The binder covers a patch of a NUDIX hydrolase from Cytophagales where strands bearing tyrosines meet loops bearing arginines and phenylalanines, with a pair of helical glutamates to one side. It is a minibinder of 63 residues, and it meets this surface with two helices and the loop between them.

Target sequence: MKVRPAVVLRQNDSVLLMHYRYGDTDVFALPGGNPDPGEDLEATLERELEEELGISIQVSQLLFCGVVNNGGRREDVLHCVFMGDWLGGDPALNPEHTTARAIVWQPLDTLPDLNLYPNVGEAILDYHAALLPTAYLGYIDQPFF

Starting binder: SFAGETEAERQAKIAELQVDLVDFQANAVKQYKSKDPDAEMVYEVLLNKIKETKEQLAELYAM

Here is the predicted structure of the unmutated complex.
Amino acid sequence: MKVRPAVVLRQNDSVLLMHYRYGDTDVFALPGGNPDPGEDLEATLERELEEELGISIQVSQLLFCGVVNNGGRREDVLHCVFMGDWLGGDPALNPEHTTARAIVWQPLDTLPDLNLYPNVGEAILDYHAALLPTAYLGYIDQPFF
Amino acid sequence: SFAGETEAERQAKIAELQVDLVDFQANAVKQYKSKDPDAEMVYEVLLNKIKETKEQLAELYAM
């Protein structure tokens, strides 16, 4: 099982997402990364957001985690979703490190309706409403549209 | 005539989808091997686009 940290960066009740488009299909992802050998998850996020977006962040608390099943084609992925704070820099995509077409500030209340990766829009809302009963979500239902 | 224009539109759509299919397939191969943090997600999206594009082509071929 592979581990992928991801971060929720909030501003004015919006979160920062990476936008992908393939044909007429739009997909949105929480910024995240793959740990290098010996790197912990917080350091991974700080490095990856500098590399992908040119921004400095401080990672704070873990919100929740859950598993996306990749149907045997690739390893299943444990997504660990953290809260983060934007410290500096102007977000700009680095095409050497991402195929995203844009970055967007997406309203929190719209997250459950998005084609989101990991598909945790309701969990993010439940966390902020103090309604999330457990930090381990189990399997995340991830449609790949 | 409508029939002539409809056939030209059908052939133009087929050509567009054939190019899209080749591009999606090439990108899927690239993403399968990629170490980028979003590669797994992108690969799965591209597989769905490939399936969808093949289904659309099959419908147009049957017209």
């Amino acid at each position: 099982m592979k581990v992928r940290p991801a971060v929720v960066l909030r501003q004015n009740d919006s979160v920062l997402l990476m936008h992908y488009r393939y044909g007429d299909t739009d997909v949105f992802a929480l910024p995240g990364g793959n740990p290098d050998p010996g790197e912990d998850l917080e350091a991974t996020l700080e490095r990856e957001l500098e590399e992908e977006l040119g921004i400095s962040i401080q990672v704070s608390q873990l919100l929740f985690c859950g598993v996306v099943n990749n149907g045997g084609r690739r390893e299943d992925v444990l997504h660990c979703v953290f809260m983060g704070d934007w410290l500096g820099g102007d977000p700009a995509l680095n095409p050497e490190h991402t195929t995203a077409r844009a970055i967007v500030w997406q309203p929190l209340d719209t997250l459950p309706d998005l084609n989101l990766y990991p598909n945790v829009g309701e969990a993010i809302l439940d966390y902020h409403a103090a309604l999330l009963p457990t930090a381990y979500l189990g399997y995340i239902d991830q449609p790949f549209f | 005539s409508f029939a002539g224009e409809t056939e030209a539109e059908r052939q133009a759509k087929i050509a567009e989808l054939q190019v899209d299919l080749v591009d999606f397939q090439a990108n899927a191969v690239k993403q399968y091997k990629s170490k980028d943090p979003d590669a797994e997600m992108v690969y799965e999206v591209l597989l769905n686009k490939i399936k969808e594009t093949k289904e659309q082509l099959a419908e147009l071929y049957a017209m």

At the outset, the binder's second helix runs along target Tyr20, Tyr22, Val27 and Phe144. Its loop lies by target Gly33 and Asn34, and its first helix reaches target Tyr22, Gly23 and Arg74. Each step makes one swap in the best design so far and compares the two. All structures and effects on binding here are computed, not measured.

## Step 1: E40D

Q: Suppose E40D is introduced. Is binding predicted to drop?

A: No, it is predicted to stay about level. Binder Glu40, in the second helix, forms a salt bridge with target Lys2 and rests against target Arg74. The shorter aspartate keeps the negative charge and pairs with both. The added salt bridge brings no clear benefit, so Glu40 stays.

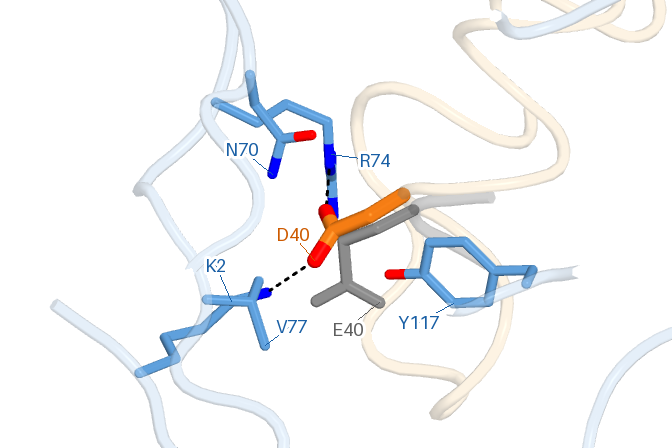
E40D near target Lys2 and Arg74, with the old side chain in gray, the new one in orange and target residues in blue. The close-ups each come from a single predicted structure, whose polar contacts are dashed; some don't hold up in repeat predictions, and the text doesn't count them.

## Step 2: P37S

Q: Compared with the best design so far, does P37S improve predicted binding?

A: Yes, predicted binding improves. Pro37, in the binder's loop, sits against target Gly33 and makes a backbone hydrogen bond to target Arg4. Serine gives up that bond, keeps the Gly33 contact and hydrogen-bonds to target Glu52. A small hydroxyl side chain seems to suit the nearby carboxylate, to which proline cannot donate a hydrogen bond. P37S is carried forward.

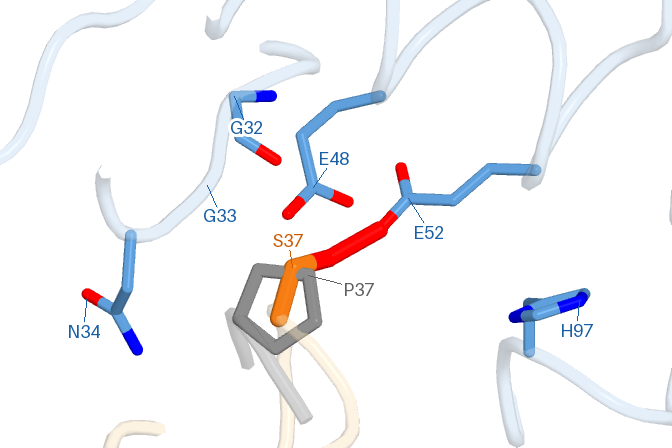
P37S beside target Gly33 and Glu52.

## Step 3: S37K

Q: With S37K, is the binder expected to become less sticky toward the target?

A: Yes, it is expected to be less sticky. Lysine replaces serine's hydrogen bond to target Glu52 with a salt bridge, and also reaches target Glu48 and the backbone of target His97. However, binder Asp38 now lies near the like-charged target Glu52, and binder Val42 loses touch with target Tyr20. Fitting in the long side chain may cost more than its contacts repay. Ser37 stays.

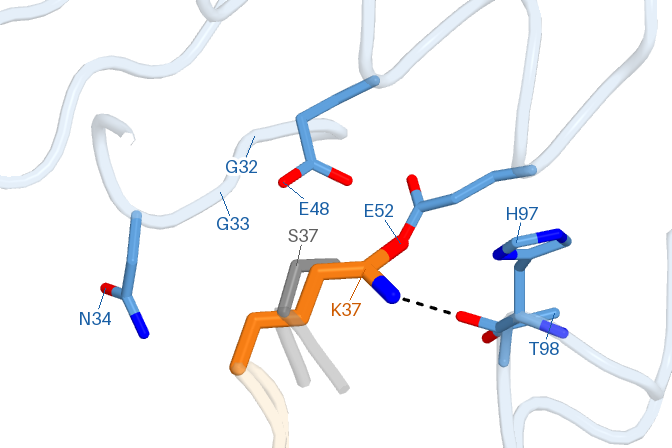
S37K among target Gly33, Glu48, Glu52 and His97.

## Step 4: L46F

Q: Does the L46F variant gain or lose predicted affinity?

A: It loses predicted affinity. At this second-helix position, both leucine and phenylalanine lean on target Tyr22. The losses come elsewhere: binder Phe24, Val42 and Val45 part from target Gly23, Tyr20 and Val27, respectively. The bulkier ring probably nudges its neighbors out of place, and Leu46 is kept.

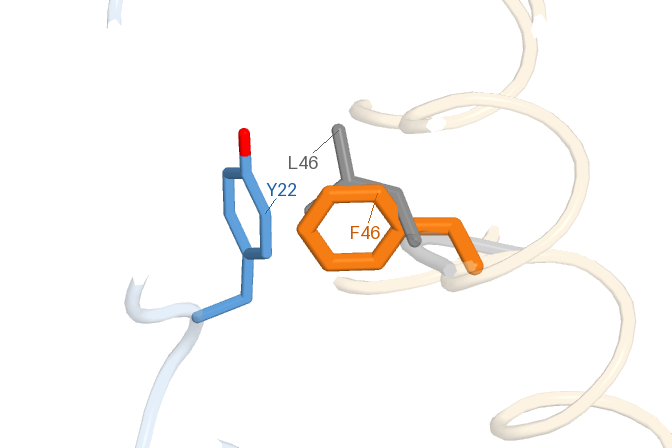
L46F next to target Tyr22.

## Step 5: M41I

Q: Is this binder improved by M41I?

A: It appears not; predicted binding worsens sharply. Binder Met41, early in the second helix, nestles against target Tyr20 and Tyr117. With isoleucine, the binder cannot be placed reliably on the target, so there are no new contacts to compare. Methionine's flexible, unbranched chain may fit among these rings in a way that a branched one cannot. Met41 stays.

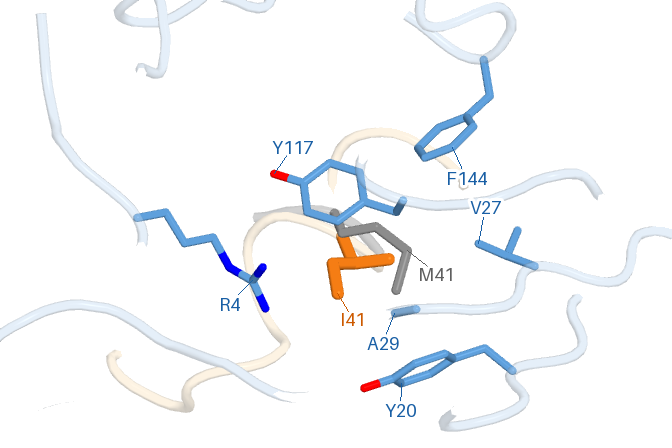
M41I with target Tyr20, Val27, Tyr117 and Phe144.

## Step 6: L47V

Q: Assume L47V is made. Is binding predicted to fall?

A: No, it is predicted to hold roughly steady. Leu47, on the binder's second helix, only grazes target Arg73, and the smaller valine does the same. With so little contact, trimming the side chain seems to matter little. The swap is not kept.

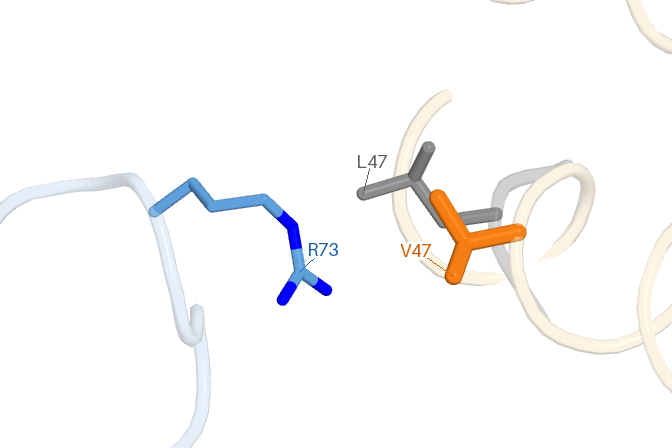
L47V near target Arg73.

## Step 7: V42I

Q: Does the V42I version bind better than the best design so far?

A: No, predicted binding is on a par. Binder Val42 lies against target Tyr20 and Tyr22 from the second helix, and isoleucine meets the same rings. Both side chains are branched and hydrophobic, and the extra carbon finds no new partner. Val42 remains.

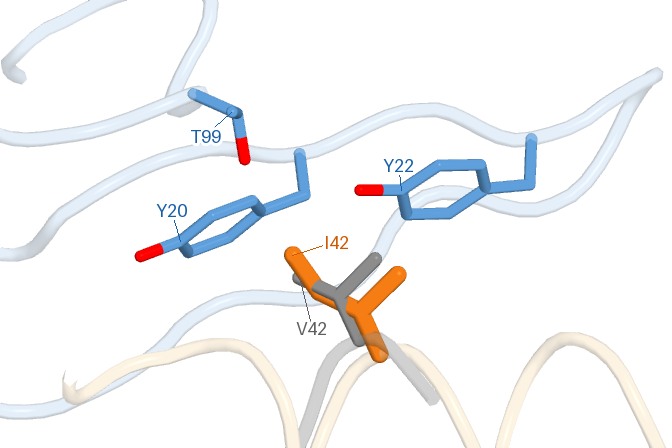
V42I beside target Tyr20 and Tyr22.

## Step 8: N48H

Q: Does N48H make the binder less sticky toward the target?

A: No, it is modelled as about equally sticky. Binder Asn48, farther along the second helix, touches target Phe144, whereas histidine touches the adjacent Phe145. Exchanging one aromatic neighbor for another looks like an even trade, and Asn48 stays.

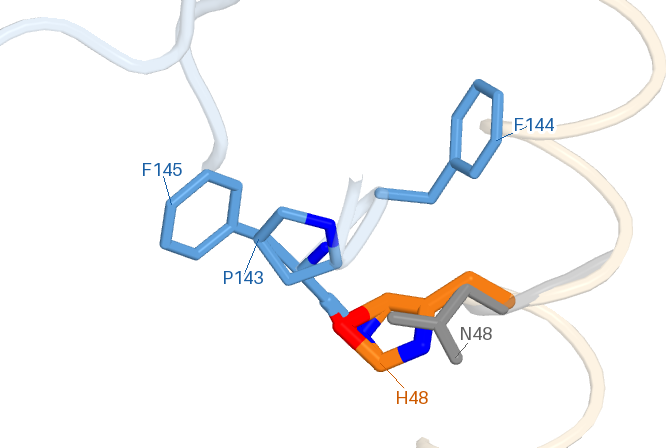
N48H alongside target Phe144 and Phe145.

## Step 9: D38Q

Q: Is the D38Q variant predicted to gain or lose affinity?

A: It is predicted to lose affinity. At the start of the second helix, binder Asp38 hydrogen-bonds to target Tyr20, Thr98 and the backbone of Thr99. Glutamine still touches Tyr20 but bonds instead to target Arg4 and the backbone of target Leu30. The short, charged aspartate seems better matched to this cluster of hydrogen-bond donors than a longer, neutral amide. Asp38 is retained.

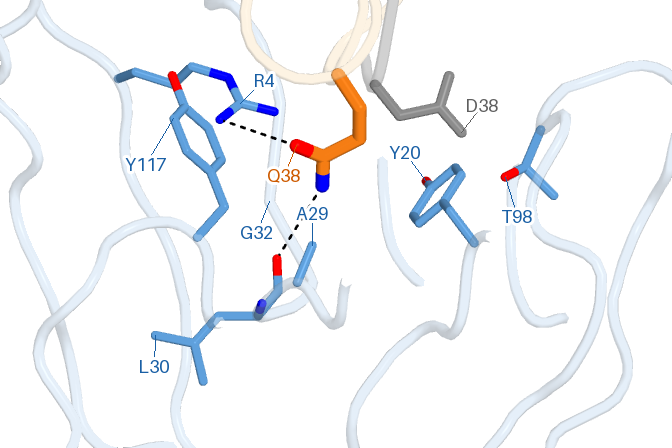
D38Q among target Arg4, Tyr20, Leu30 and Thr98.

## Step 10: E44M

Q: Does E44M make this a better binder?

A: It appears so, and the predicted gain is large. Binder Glu44, midway along the second helix, forms a salt bridge with target Arg73 and touches target Phe144. Methionine gives up the charge and settles against target Asn70, Arg73 and Phe145. Binder Met41 and Val45 now reach Phe145 too, and the binder's own Glu52 is no longer close to the like-charged target Asp24.

An exposed salt bridge is often worth little because water competes for both partners, so a more continuous hydrophobic patch plausibly outweighs it. E44M joins P37S in the best design so far.

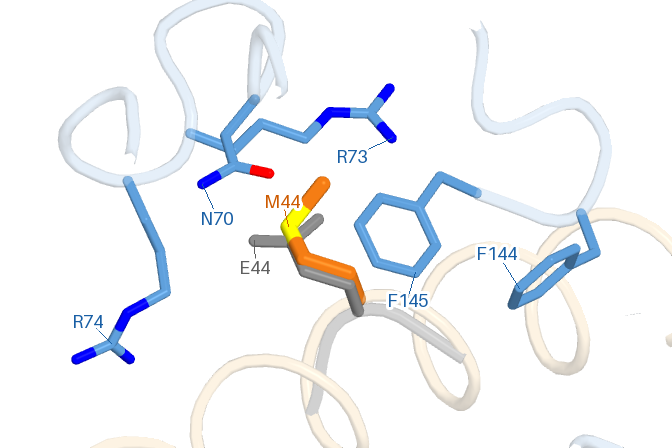
E44M with target Asn70, Arg73, Phe144 and Phe145.

## Step 11: M41Y

Q: If M41Y is introduced, is binding predicted to drop?

A: Yes, it is predicted to drop steeply. Binder Met41 now contacts target Tyr20, Tyr117 and Phe145. Tyrosine keeps only Tyr117 of these and meets target Val27, Gln142 and Phe144. Although the binder's loop gains backbone hydrogen bonds, its Ser37 loses the bond to target Glu52, and binder Asp38 loses those to target Thr98 and Thr99. The rigid ring appears to shift the binder off these polar anchors. Met41 stays.

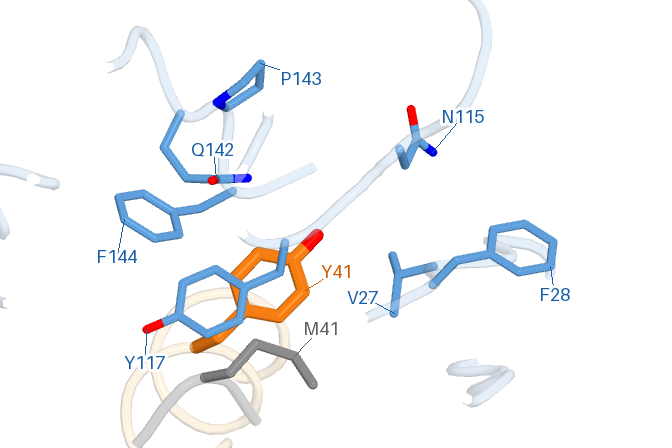
M41Y among target Val27, Tyr117, Gln142 and Phe144.

## Step 12: M41I

Q: With Met44 now in the binder, does M41I improve on the best design so far?

A: No, predicted binding declines severely. Methionine lies against target Tyr20, Tyr117 and Phe145, while the isoleucine variant again yields no trustworthy arrangement of the complex. The added packing nearby apparently cannot make up for a different shape at this position, and the swap is dropped.

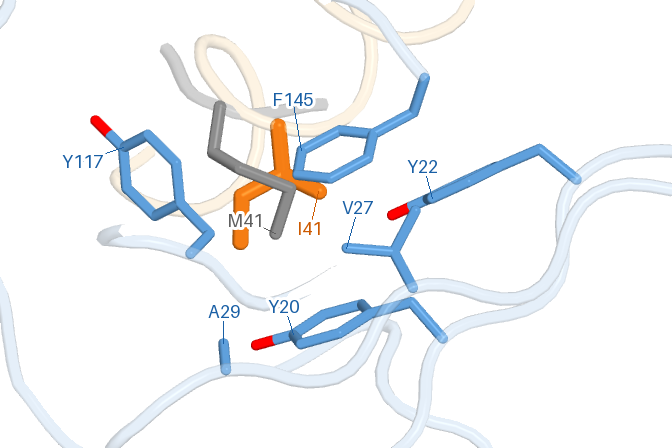
M41I with target Tyr20, Tyr117 and Phe145.

## Step 13: M41V

Q: With M41V, does the binder become less sticky?

A: Yes, it is computed to be far less sticky. No dependable bound structure emerges, so the reason is an inference: valine is branched like isoleucine and smaller still, and probably cannot fill the space among target Tyr20, Tyr117 and Phe145. Being hydrophobic does not seem to be enough here. Binder Met41 is kept.

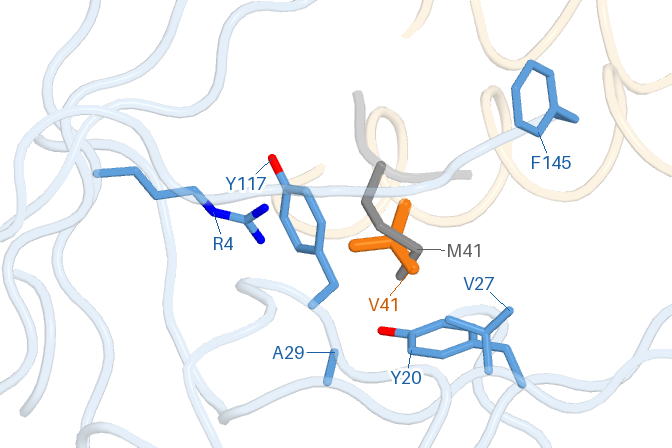
M41V near target Tyr20, Tyr117 and Phe145.

## Step 14: M44F

Q: Does M44F raise or lower the expected affinity?

A: It lowers the expected affinity. Phenylalanine keeps methionine's contacts with target Asn70, Arg73 and Phe145 and adds target Arg74. But binder Val45 comes away from target Phe144 and Phe145, and binder Asp38 loses a hydrogen bond to target Thr99. A stiff ring may disturb its neighbors where methionine can bend around them. Met44 stays.

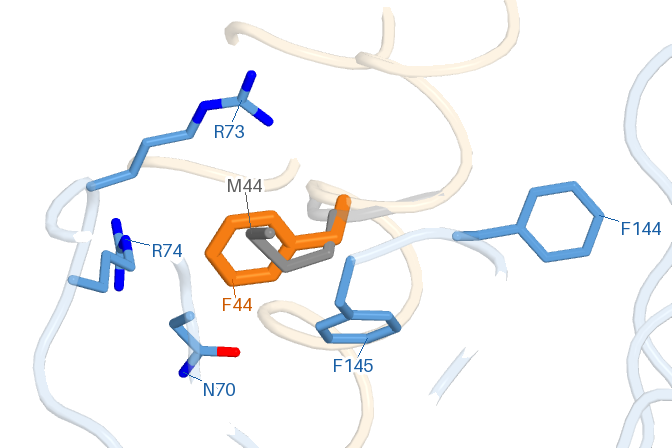
M44F beside target Asn70, Arg73, Arg74 and Phe145.

## Step 15: D36L

Q: Is the binder improved by D36L?

A: It appears so; predicted binding strengthens. Asp36, in the binder's loop, only skims target Asn34, Glu96 and His97. Leucine lies against His97. Binder Asn48 also gains a hydrogen bond to the backbone of target Phe144, while binder Glu40 loses its packing against target Arg74. A nonpolar contact with the histidine may help, as may removing a negative charge near Glu96. D36L is carried forward.

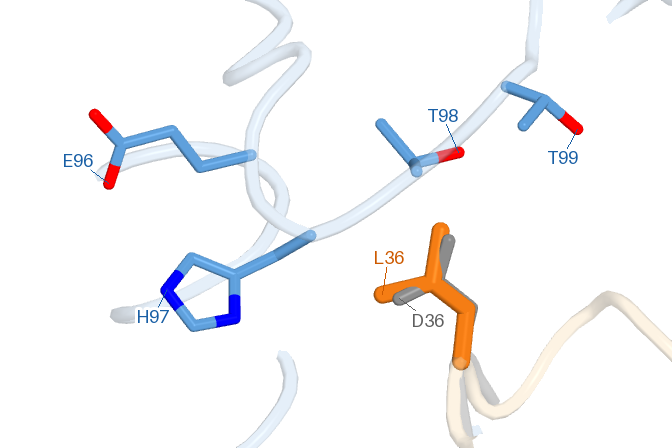
D36L next to target Glu96 and His97.

## Step 16: F24I

Q: Suppose F24I is made. Is binding predicted to weaken?

A: Yes, it is predicted to weaken greatly. Phe24, on the binder's first helix, covers target Tyr22 and Gly23. The isoleucine variant has no convincing placement on the target, so its contacts are unknown. A broad, flat ring likely suits the tyrosine and the open backbone at glycine better than a compact, branched chain does. Phe24 remains.

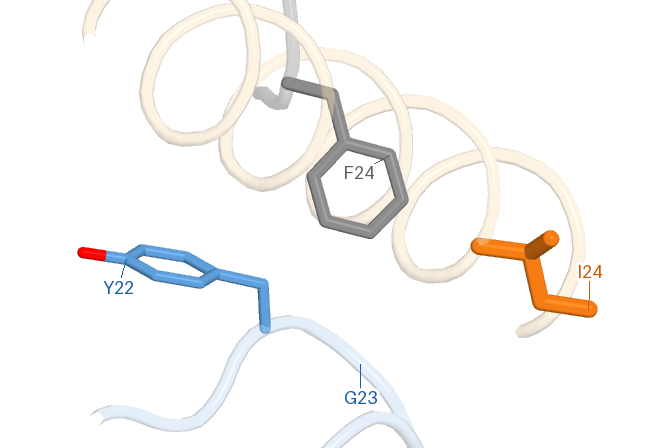
F24I laid onto the earlier design's pose, beside target Tyr22 and Gly23.

## Step 17: S37E

Q: Against the best design so far, does the S37E version show improved binding?

A: No, predicted binding is much worse. Binder Ser37 touches target Gly33 and hydrogen-bonds to target Glu52, whereas with glutamate the modelled complex is too uncertain to read. A longer, negative side chain would sit near target Glu48 and Glu52, so repulsion and crowding are plausible causes. Ser37 stays.

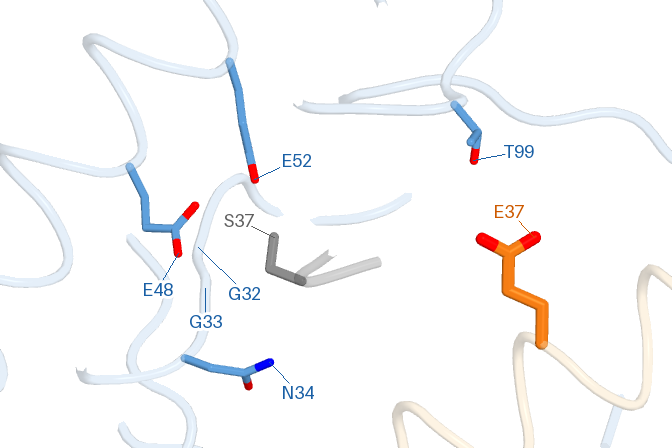
S37E overlaid on the earlier design's pose, near target Gly33, Glu48 and Glu52.

## Step 18: N48F

Q: Does N48F leave the binder less sticky toward the target?

A: No, it is predicted to be about as sticky. Binder Asn48 touches target Phe144 and Phe145 and hydrogen-bonds to the backbone of Phe144. Phenylalanine keeps only the packing with Phe144. Binder Met41 also loses target Phe145, and binder Val45 loses target Tyr22 and Phe144. The contacts do not explain why these losses cost so little. The swap is not adopted.

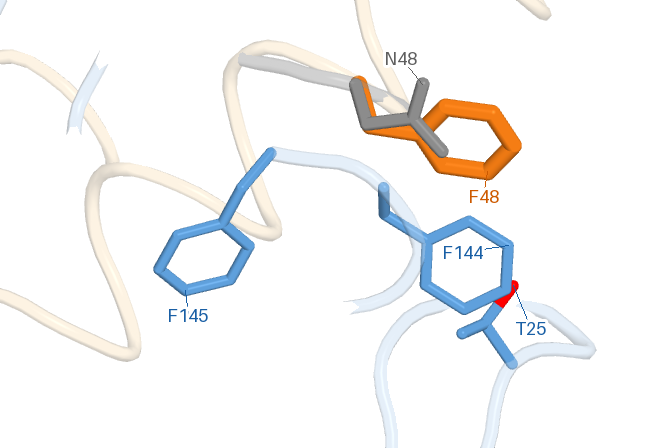
N48F alongside target Thr25, Phe144 and Phe145.

## The resulting design

The best design overall is D36L+P37S+E44M, which is predicted to bind far better than the start and has a confidently modelled interface.

Final binder: SFAGETEAERQAKIAELQVDLVDFQANAVKQYKSKLSDAEMVYMVLLNKIKETKEQLAELYAM

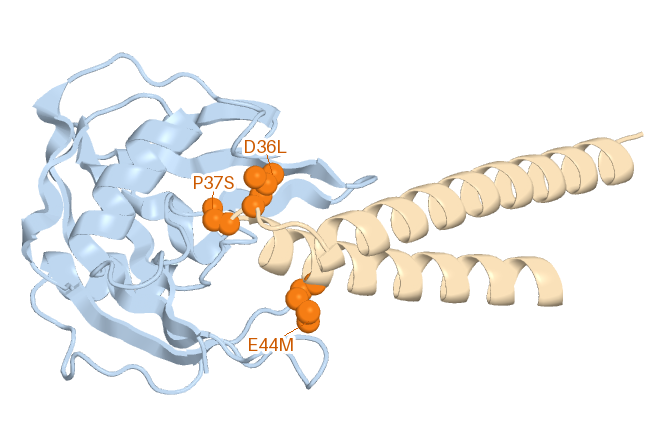
The whole final complex, with the target in pale blue, the binder in pale orange and the side chains that differ from the start as orange spheres.

## What this target wants

The predictions favor a hydrophobic center fitted to the target's aromatic rings. Binder position 41 wants methionine against target Tyr20, Tyr117 and Phe145, and position 44 does better with methionine than with glutamate or phenylalanine. Around target Tyr22, they favor a flat ring at binder position 24 and leucine at 46.

In and just after the binder's loop, they favor leucine at 36 against target His97, a small hydrogen-bond donor at 37 for target Glu52, and aspartate at 38 for target Tyr20, Thr98 and Thr99. Binder positions 40, 42, 47 and 48 tolerate the swaps tried, with no clear gain.

The binder side chains to avoid, going by these predictions, are branched ones at 24 and 41, bulky rings at 41, 44 and 46, a longer amide at 38, and long charged ones at 37, above all a negative one beside the target's glutamates.